# Reading a minibinder interface on a bacterial CENP-V/GFA protein

The starting design is a helical minibinder of 94 residues that sits mainly against the C-terminal loop of its target, a bacterial CENP-V/GFA domain-containing protein. Every complex here is a computed model, and every binding outcome is a prediction drawn from it.

Target: MKKLNGSCLCGKVQIEVPDDFEYMGNCHCSECRKFTGSDYSSVGGLSSEKFRFKAGEDAVSIFQKSEETELAFCRICGSSLFSKKLKTGKHNIRLGILDDIPTHKPSFHIFTASKAPWNDITDNLIQFEKGPVK

Starting binder: GPVESSNPRVRELAERAFDYISDQFLRDLLDAVRRGPVTPEQAADIFIAAFEMNAGSSLFTPEILRELRAVLTRVLAEMAAGGINTFEDFRRRQ

Folding the sequences together gives this model.
């Protein structure tokens, strides 16, 4: 299985995941916009047991957003790295930190009800106003 | 049953996926298939992705995923073609 390397802007944090994301999507929720400082967050999700730090775990700071969700960033350079879903056991990797190109790419937009009003989605990907679960 | 498969594990997972996925998400997905930008195969991939977000750690072998994809492709195509928007209604029609 091909491995994908990722790193923060300053290079202190380095990660590795398999090129086998369970899902890849574009999240337009207001929290993703704030955490990344971006119009939306492109993420690839996978089981937490497939994620590993190669270097710099001690430079990662965690914002405990809720009992379920941790948001991770490099405390040195500020790079938004991933969210971790504690109950479901998923890491959602910010695709922008990958140094290697994944085989697949985002296939949908979610939470477009809170999309940045200055952003025009110009692709043909399906858009969901809210998230997928009950 | 409504999710026919010779593999009972695949049948179980397909039905669990429909239990977890919201009616609105499913409706939007089926509408996208009907309009033609999304194929039934792509819809199955998106549906599986939505289920995997909520299923905990990675639970599927490649064999299970291939079979699940085939079953869901057929079911979503039938629901789209038949104007059916909920799994409950699809099941009732069977």
């Amino acid at each position: 299985m091909k491995k994908l390397n990722g790193s923060c802007l300053c290079g202190k944090v380095q990660i590795e995941v398999p090129d086998d994301f369970e899902y890849m999507g574009n999240c337009h929720c207001s929290e993703c916009r704030k955490f990344t400082g971006s119009d939306y967050s492109s993420v690839g999700g996978l089981s937490s047991e497939k994620f590993r730090f190669k270097a710099g775990e001690d430079a990662v700071s965690i914002f405990q957003k809720s009992e379920e969700t941790e948001l991770a960033f490099c405390r040195i350079c500020g790079s938004s790295l991933f969210s971790k879903k504690l109950k479901t056991g998923k890491h959602n990797i910010r695709l922008g930190i990958l140094d290697d190109i994944p085989t697949h790419k985002p296939s949908f937009h979610i939470f477009t009800a809170s999309k940045a009003p200055w952003n025009d989605i110009t692709d043909n990907l399906i858009q969901f106003e809210k998230g997928p679960v009950k | 049953g409504p999710v026919e498969s010779s593999n009972p594990r695949v049948r179980e997972l397909a039905e669990r996926a429909f239990d977890y996925i919201s009616d609105q998400f499913l409706r939007d997905l089926l509408d996208a298939v009907r309009r033609g930008p999304v194929t039934p195969e792509q819809a199955a991939d998106i549906f599986i992705a939505a289920f995997e977000m909520n299923a905990g750690s990675s639970l599927f072998t490649p064999e299970i995923l291939r079979e699940l994809r085939a079953v869901l492709t057929r079911v979503l195509a039938e629901m789209a073609a038949g104007g059916i928007n909920t799994f409950e209604d699809f099941r009732r029609r069977q």

The binder's Asp19, Tyr20 and Ser22 make backbone hydrogen bonds with the target's tail at Pro132 and Lys134. On helix 2, Phe25, Asp28 and Leu29 surround target Phe128, while Ala32 meets target Ile126. On helix 3, Met53 lies against target Tyr23 and Phe108.

## Glutamine in place of Ile21 and Met53

Problem: What happens with glutamine in place of both Ile21, in a binder loop, and Met53, on helix 3?

Solution: The variant ranks far worse than the start. Ile21 only grazes the target's tail, whereas Met53 rests on two aromatic rings that may suit a polar amide poorly. No reliable pose emerges, so the new contacts are unknown, and neither mutation can be singled out.

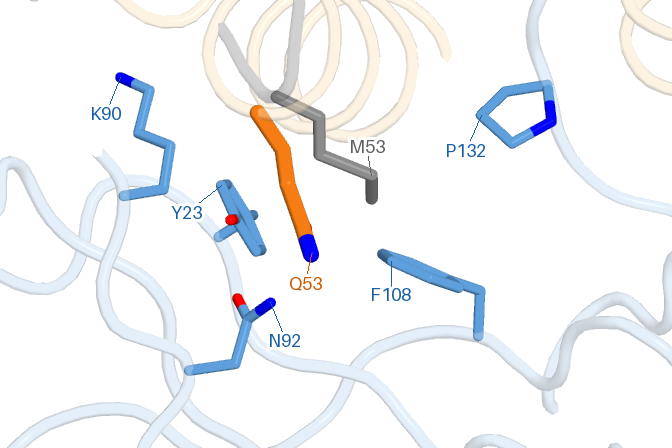
Glutamine (orange) in place of Met53 (gray), laid onto the earlier pose, with target Tyr23, Lys90 and Phe108 in blue. These views use one predicted model apiece and draw its polar contacts as dashes; the discussion ignores those that don't recur across predictions.

## Asparagine in place of Asp28

Problem: How does asparagine fare in place of Asp28, on binder helix 2?

Solution: It is disfavored by the calculation. Both side chains lie against target Phe128, and the binder even adds contacts with target Ile126 and Val133. The contacts do not explain the decline, although the lost negative charge may matter.

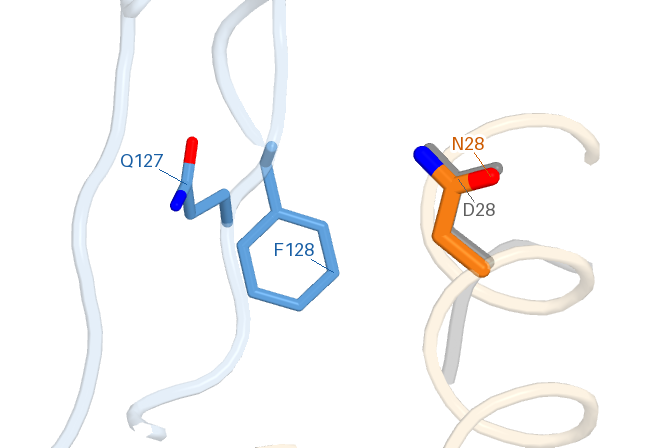
Asparagine in place of Asp28, beside target Gln127 and Phe128.

## Aspartate in place of Ile21, tryptophan in place of Ala32

Problem: Suppose the binder takes aspartate in place of loop residue Ile21 and tryptophan in place of Ala32, on helix 2. Where does it rank?

Solution: It comes out far behind in the prediction. The small Ala32 sits against target Ile126, where an indole may not fit, and Asp21 adds charge at a formerly hydrophobic position. Without a trustworthy pose, both explanations remain guesses.

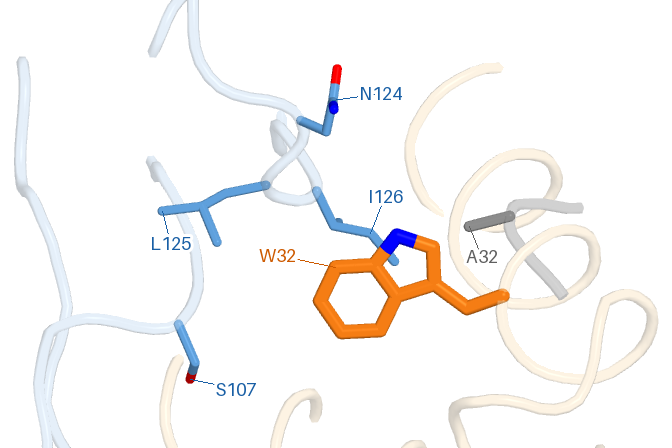
Tryptophan in place of Ala32, with target Asn124, Leu125 and Ile126.

## Methionine in place of Phe25, leucine in place of Ser58

Problem: What follows from methionine in place of Phe25, on binder helix 2, and leucine in place of loop residue Ser58?

Solution: The variant is predicted to bind worse. Met25 still meets target Phe128 and Pro132, and Leu58 brushes target Thr88, where serine has no lasting contact. A flexible chain may cover those rings less well than phenylalanine, but the pairing leaves this open.

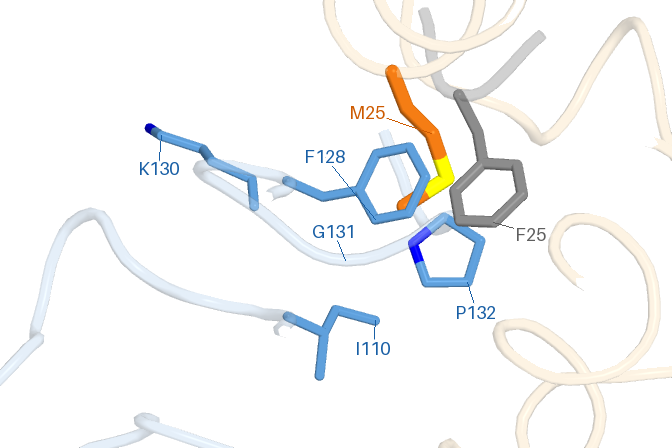
Methionine in place of Phe25, near target Ile110, Phe128 and Pro132.

## Glutamate in place of Asp28

Problem: What does glutamate do in place of the binder's Asp28?

Solution: It ranks far better and becomes the running best. Glu28 keeps the contact with target Phe128 and adds a hydrogen bond to the backbone of target Glu129. The extra methylene probably supplies the reach, outweighing the closeness of the two acids. Elsewhere, binder Gln24 bonds to target Glu129, Phe25 reaches target Gly131 and Val38 meets target Ile126, though some packing on the tail's end is lost.

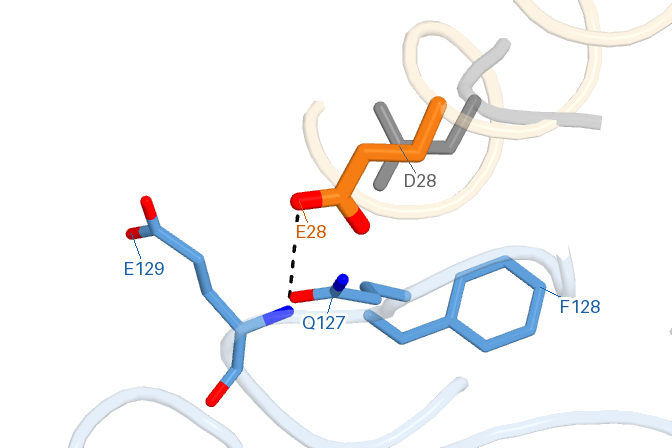
Glutamate in place of Asp28, with target Gln127, Phe128 and Glu129.

## Isoleucine in place of Glu28

Problem: With Glu28 carried forward in the binder, how does isoleucine compare in its place?

Solution: The mutation is predicted to be strongly deleterious. Ile28 touches target Ile126 as well as Phe128, but its side chain cannot bond to the Glu129 backbone. Hydrophobic contact seems a poor exchange for that polar link.

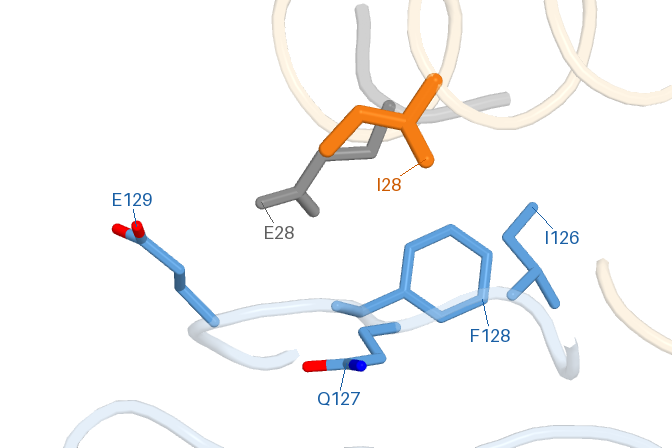
Isoleucine in place of Glu28, beside target Ile126, Phe128 and Glu129.

## Glutamate in place of Tyr20, glutamine in place of Pro37

Problem: Consider glutamate in place of Tyr20, on binder helix 1, and glutamine in place of loop residue Pro37. What is the effect?

Solution: The pair comes out ahead in the prediction, and both mutations join the running best. Position 20 keeps its backbone bond with target Lys134. Where proline has no consistent contact, Gln37 lies on target Ile126 and hydrogen-bonds to the Asn124 backbone. That makes it the likelier contributor, although it is not tested alone.

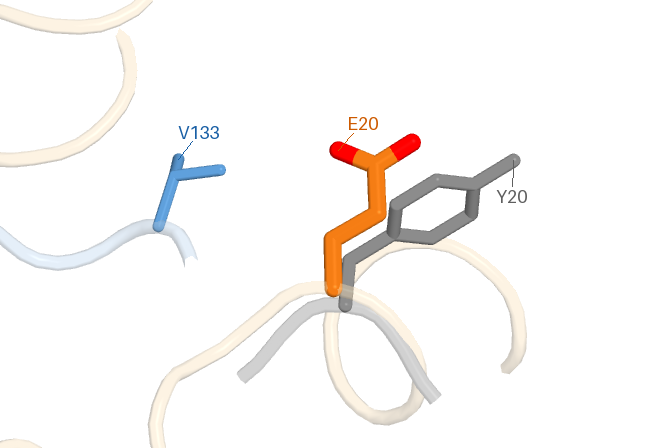
Glutamate in place of Tyr20, near target Val133.

## Tryptophan in place of Phe25, methionine in place of Glu28

Problem: How does binder helix 2 respond to tryptophan in place of Phe25 and methionine in place of Glu28?

Solution: The calculation strongly disfavors this variant. Trp25 adds contact with target Ile110 and a bond to the Lys130 backbone, and Met28 stays on target Phe128. However, binder Gln24 loses its bond to target Glu129, and Ala49 and Ala50 leave target Phe108. The larger ring, the missing carboxylate or both could be responsible.

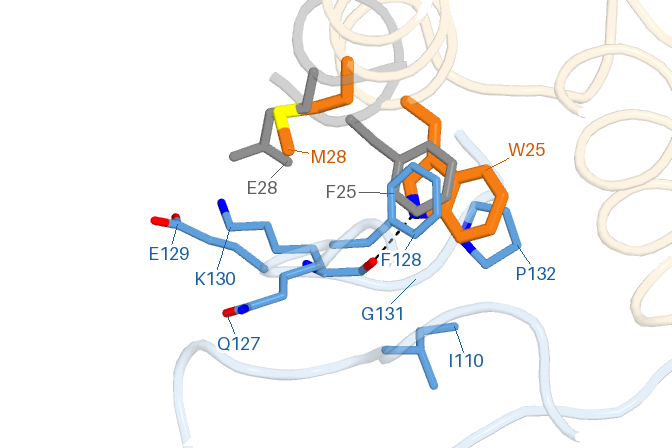
Tryptophan in place of Phe25 and methionine in place of Glu28, with target Ile110, Phe128, Glu129 and Lys130.

## Serine in place of Met53

Problem: What about serine in place of Met53, on binder helix 3?

Solution: It ranks worse. In the running best, methionine spans target Tyr23, Gly25, Val43, Phe108 and Ile110, of which serine reaches only Tyr23. This largely hydrophobic patch appears to need a long, nonpolar side chain.

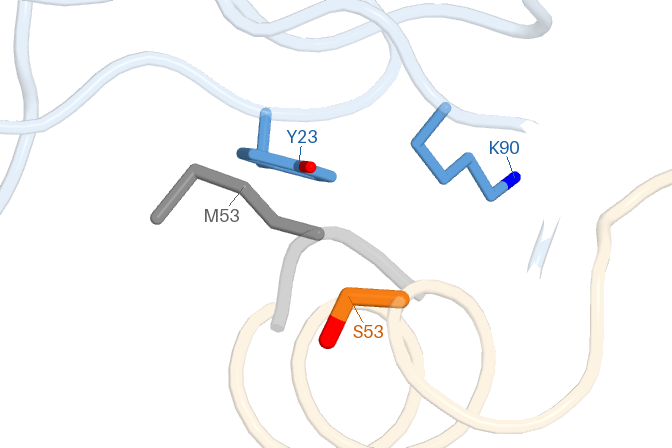
Serine in place of Met53, with the old binder laid onto the new pose, near target Tyr23 and Lys90.

## Glutamate in place of Asp19, asparagine in place of Phe51

Problem: Where does the binder rank with glutamate in place of Asp19, on helix 1, and asparagine in place of Phe51, on helix 3?

Solution: It ranks about the same, and neither mutation is kept. Position 19 bonds to target Lys134 through its backbone, which either acid can do. Asn51 gives up phenylalanine's contacts with target Pro132 and Val133, perhaps offset by a new backbone bond from binder Glu52 to target Lys90.

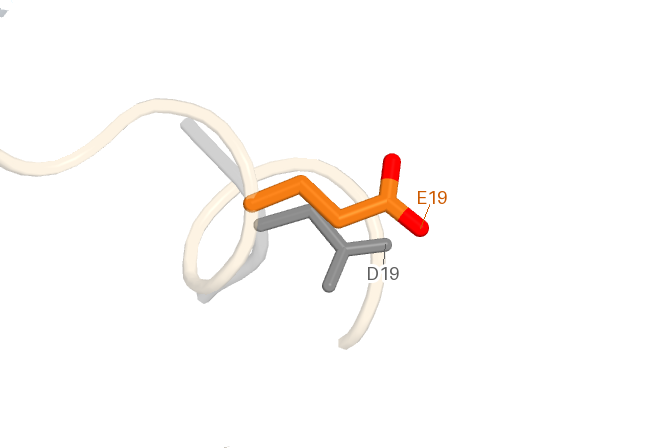
Glutamate in place of Asp19, with the old binder laid onto the new pose and no target residue near enough to draw.

## Isoleucine in place of Leu29, proline in place of Gly56

Problem: What comes of isoleucine in place of Leu29, on binder helix 2, and proline in place of loop residue Gly56?

Solution: The variant is predicted to bind better and becomes the running best. Position 29 stays on target Phe128, and position 56 only skims target Thr88 and now Lys90. Binder Gln37 gains a bond to the target's Leu125 backbone, and the Glu52 backbone bonds to target Lys90. Proline may steady its loop, but similar bonds appear in the preceding neutral variant, so the cause is uncertain.

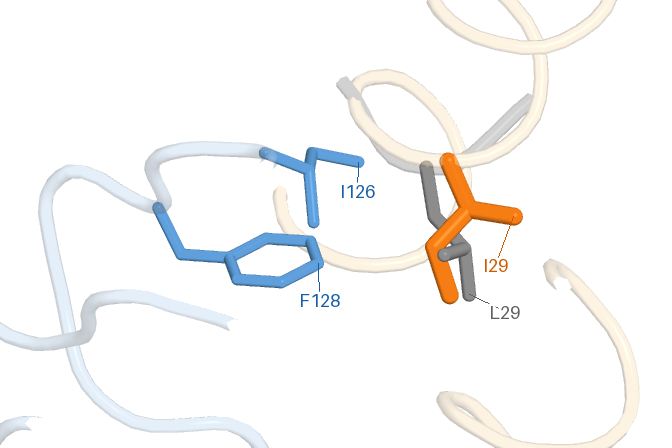
Isoleucine in place of Leu29, beside target Ile126 and Phe128.

## Lysine in place of Glu20 and Glu28

Problem: How does the binder fare with lysine in place of both Glu20 and Glu28?

Solution: It falls far behind in the prediction. Lys20 preserves the backbone bond with target Lys134. Lys28 remains on target Phe128 but bonds to the backbone of Gln127 instead of Glu129. This fits a preference for glutamate at 28, though the charge reversal at 20 may contribute.

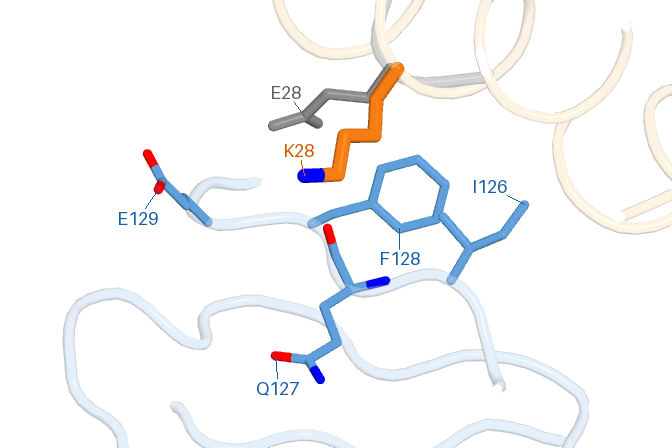
Lysine in place of Glu28, with target Gln127, Phe128 and Glu129.

## Asparagine in place of Phe25, phenylalanine in place of Ala50

Problem: Take asparagine in place of Phe25, on binder helix 2, and phenylalanine in place of Ala50, on helix 3. What results?

Solution: The pair is predicted to be neutral and is not carried forward. Asn25 still touches target Phe128 but trades packing on Gly131 and Pro132 for hydrogen bonds to their backbones. Phe50 extends beyond alanine's contact with target Pro132 to Phe108, Ile110 and Phe128. One helix may be supplying the ring that the other loses.

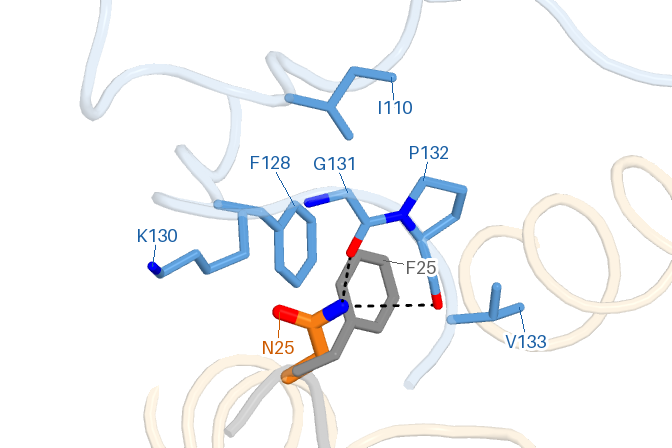
Asparagine in place of Phe25, near target Phe128, Gly131 and Pro132.

## Histidine in place of Glu28 and Ala55

Problem: What happens with histidine in place of both Glu28, on binder helix 2, and loop residue Ala55?

Solution: The variant ranks worse. His55 retains the backbone bond to target Lys90. His28 rests on target Phe128 without bonding to Glu129, a plausible cause given the result with isoleucine, although His55 cannot be excluded.

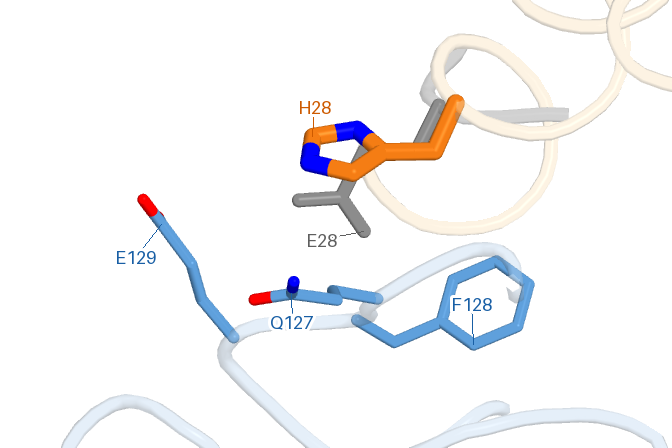
Histidine in place of Glu28, beside target Gln127, Phe128 and Glu129.

## Tyrosine in place of Ile29, valine in place of Gln37

Problem: How do tyrosine in place of Ile29, on binder helix 2, and valine in place of loop residue Gln37 compare with the running best?

Solution: Together they are predicted to bind far worse. Val37 loses glutamine's bonds to the target's Asn124 and Leu125 backbones, along with its Ile126 contact. Tyr29 stays on target Phe128, but the binder shifts, possibly to accommodate the ring.

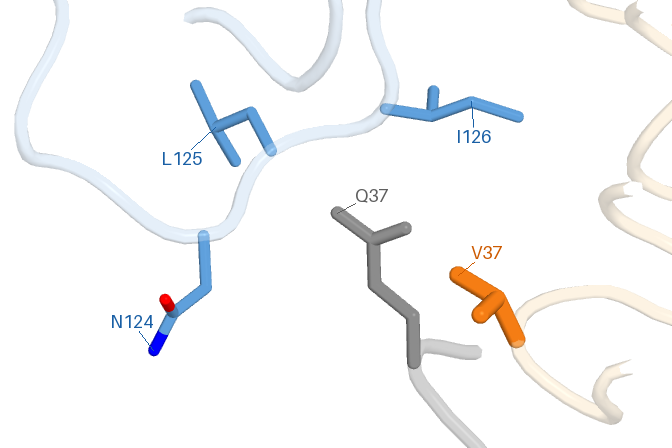
Valine in place of Gln37, with target Asn124, Leu125 and Ile126.

## Tyrosine in place of Ala49, arginine in place of Met53

Problem: On binder helix 3, what is the effect of tyrosine in place of Ala49 and arginine in place of Met53?

Solution: The pair is heavily disfavored by the calculation. The binder settles differently, with Tyr49 touching target Ile110 as well as Tyr23. Arg53 leaves target Tyr23 and Phe108 for Phe111, forming a salt bridge with target Glu31 close to the like charge of target Lys65. That bridge apparently cannot make up for the disturbed hydrophobic packing.

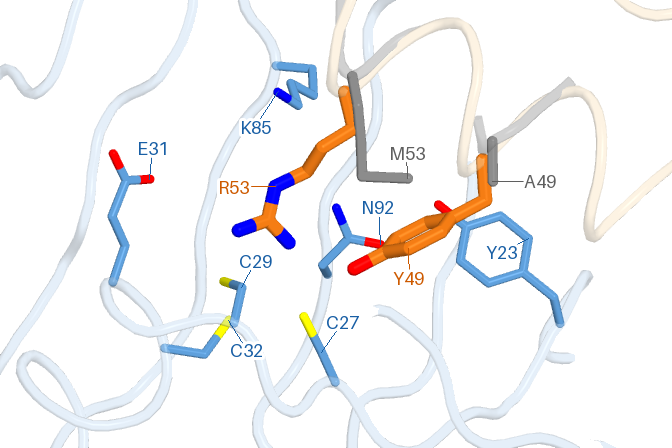
Arginine in place of Met53 and tyrosine in place of Ala49, with the old binder laid onto the new pose, near target Tyr23 and Glu31.

## Glycine in place of Ala50

Problem: What does glycine do in place of Ala50, on binder helix 3?

Solution: It comes out level in the prediction, so alanine stays. Packing against target Pro132 fades to a light touch, while binder Ala49 gains target Phe108 and Ser57 gains target Ser47. The methyl group seems dispensable.

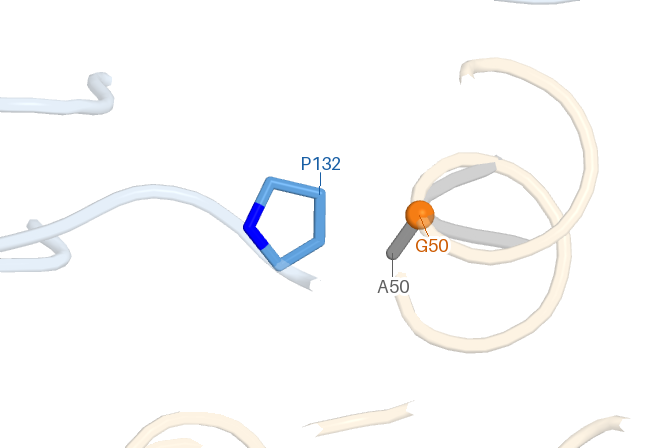
Glycine in place of Ala50, beside target Pro132.

## Lysine in place of Ile29, histidine in place of Glu52

Problem: Where does the binder rank with lysine in place of Ile29, on helix 2, and histidine in place of Glu52, on helix 3?

Solution: It ranks far worse. Histidine removes a like charge near target Glu22, while lysine puts a charge where isoleucine covers target Phe128. Burying that charge could be costly, but the model offers no dependable pose to check.

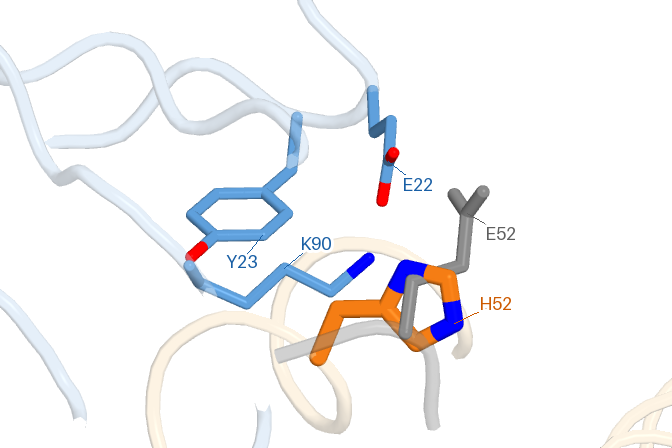
Histidine in place of Glu52, with target Glu22, Tyr23 and Lys90.

## The overall best and what the target favors

The best design carries Glu20, Glu28, Ile29, Gln37 and Pro56. It ranks far better than the start, and its interface is predicted with confidence.

Its sequence: GPVESSNPRVRELAERAFDEISDQFLREILDAVRRGQVTPEQAADIFIAAFEMNAPSSLFTPEILRELRAVLTRVLAEMAAGGINTFEDFRRRQ

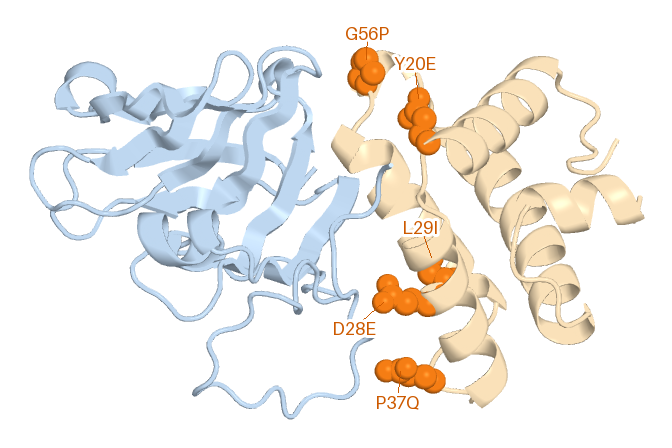
The whole final complex, with the target pale blue, the binder pale orange and the side chains that differ from the start as orange spheres.

The predictions favor a binder that hydrogen-bonds along the backbone of the target's C-terminal loop while covering the nearby rings. The clearest preference is glutamate at binder position 28, long enough to reach the target's Glu129 backbone. Methionine at 53 is favored over serine against target Tyr23 and Phe108. Paired mutations suggest glutamine at 37 for backbone bonding, an aliphatic residue at 29, and phenylalanine at 25, or perhaps 50, over target Phe128 and Pro132. Positions 19 and 20 act mainly through their backbones.

The predictions disfavor every replacement tried for Glu28, and polar or charged residues at 53. Less certainly, they count against charge or bulk at 29, bulk at 32 and polar residues at 21. Added hydrophobic contact is not reliably favored when it costs a hydrogen bond to the target's loop.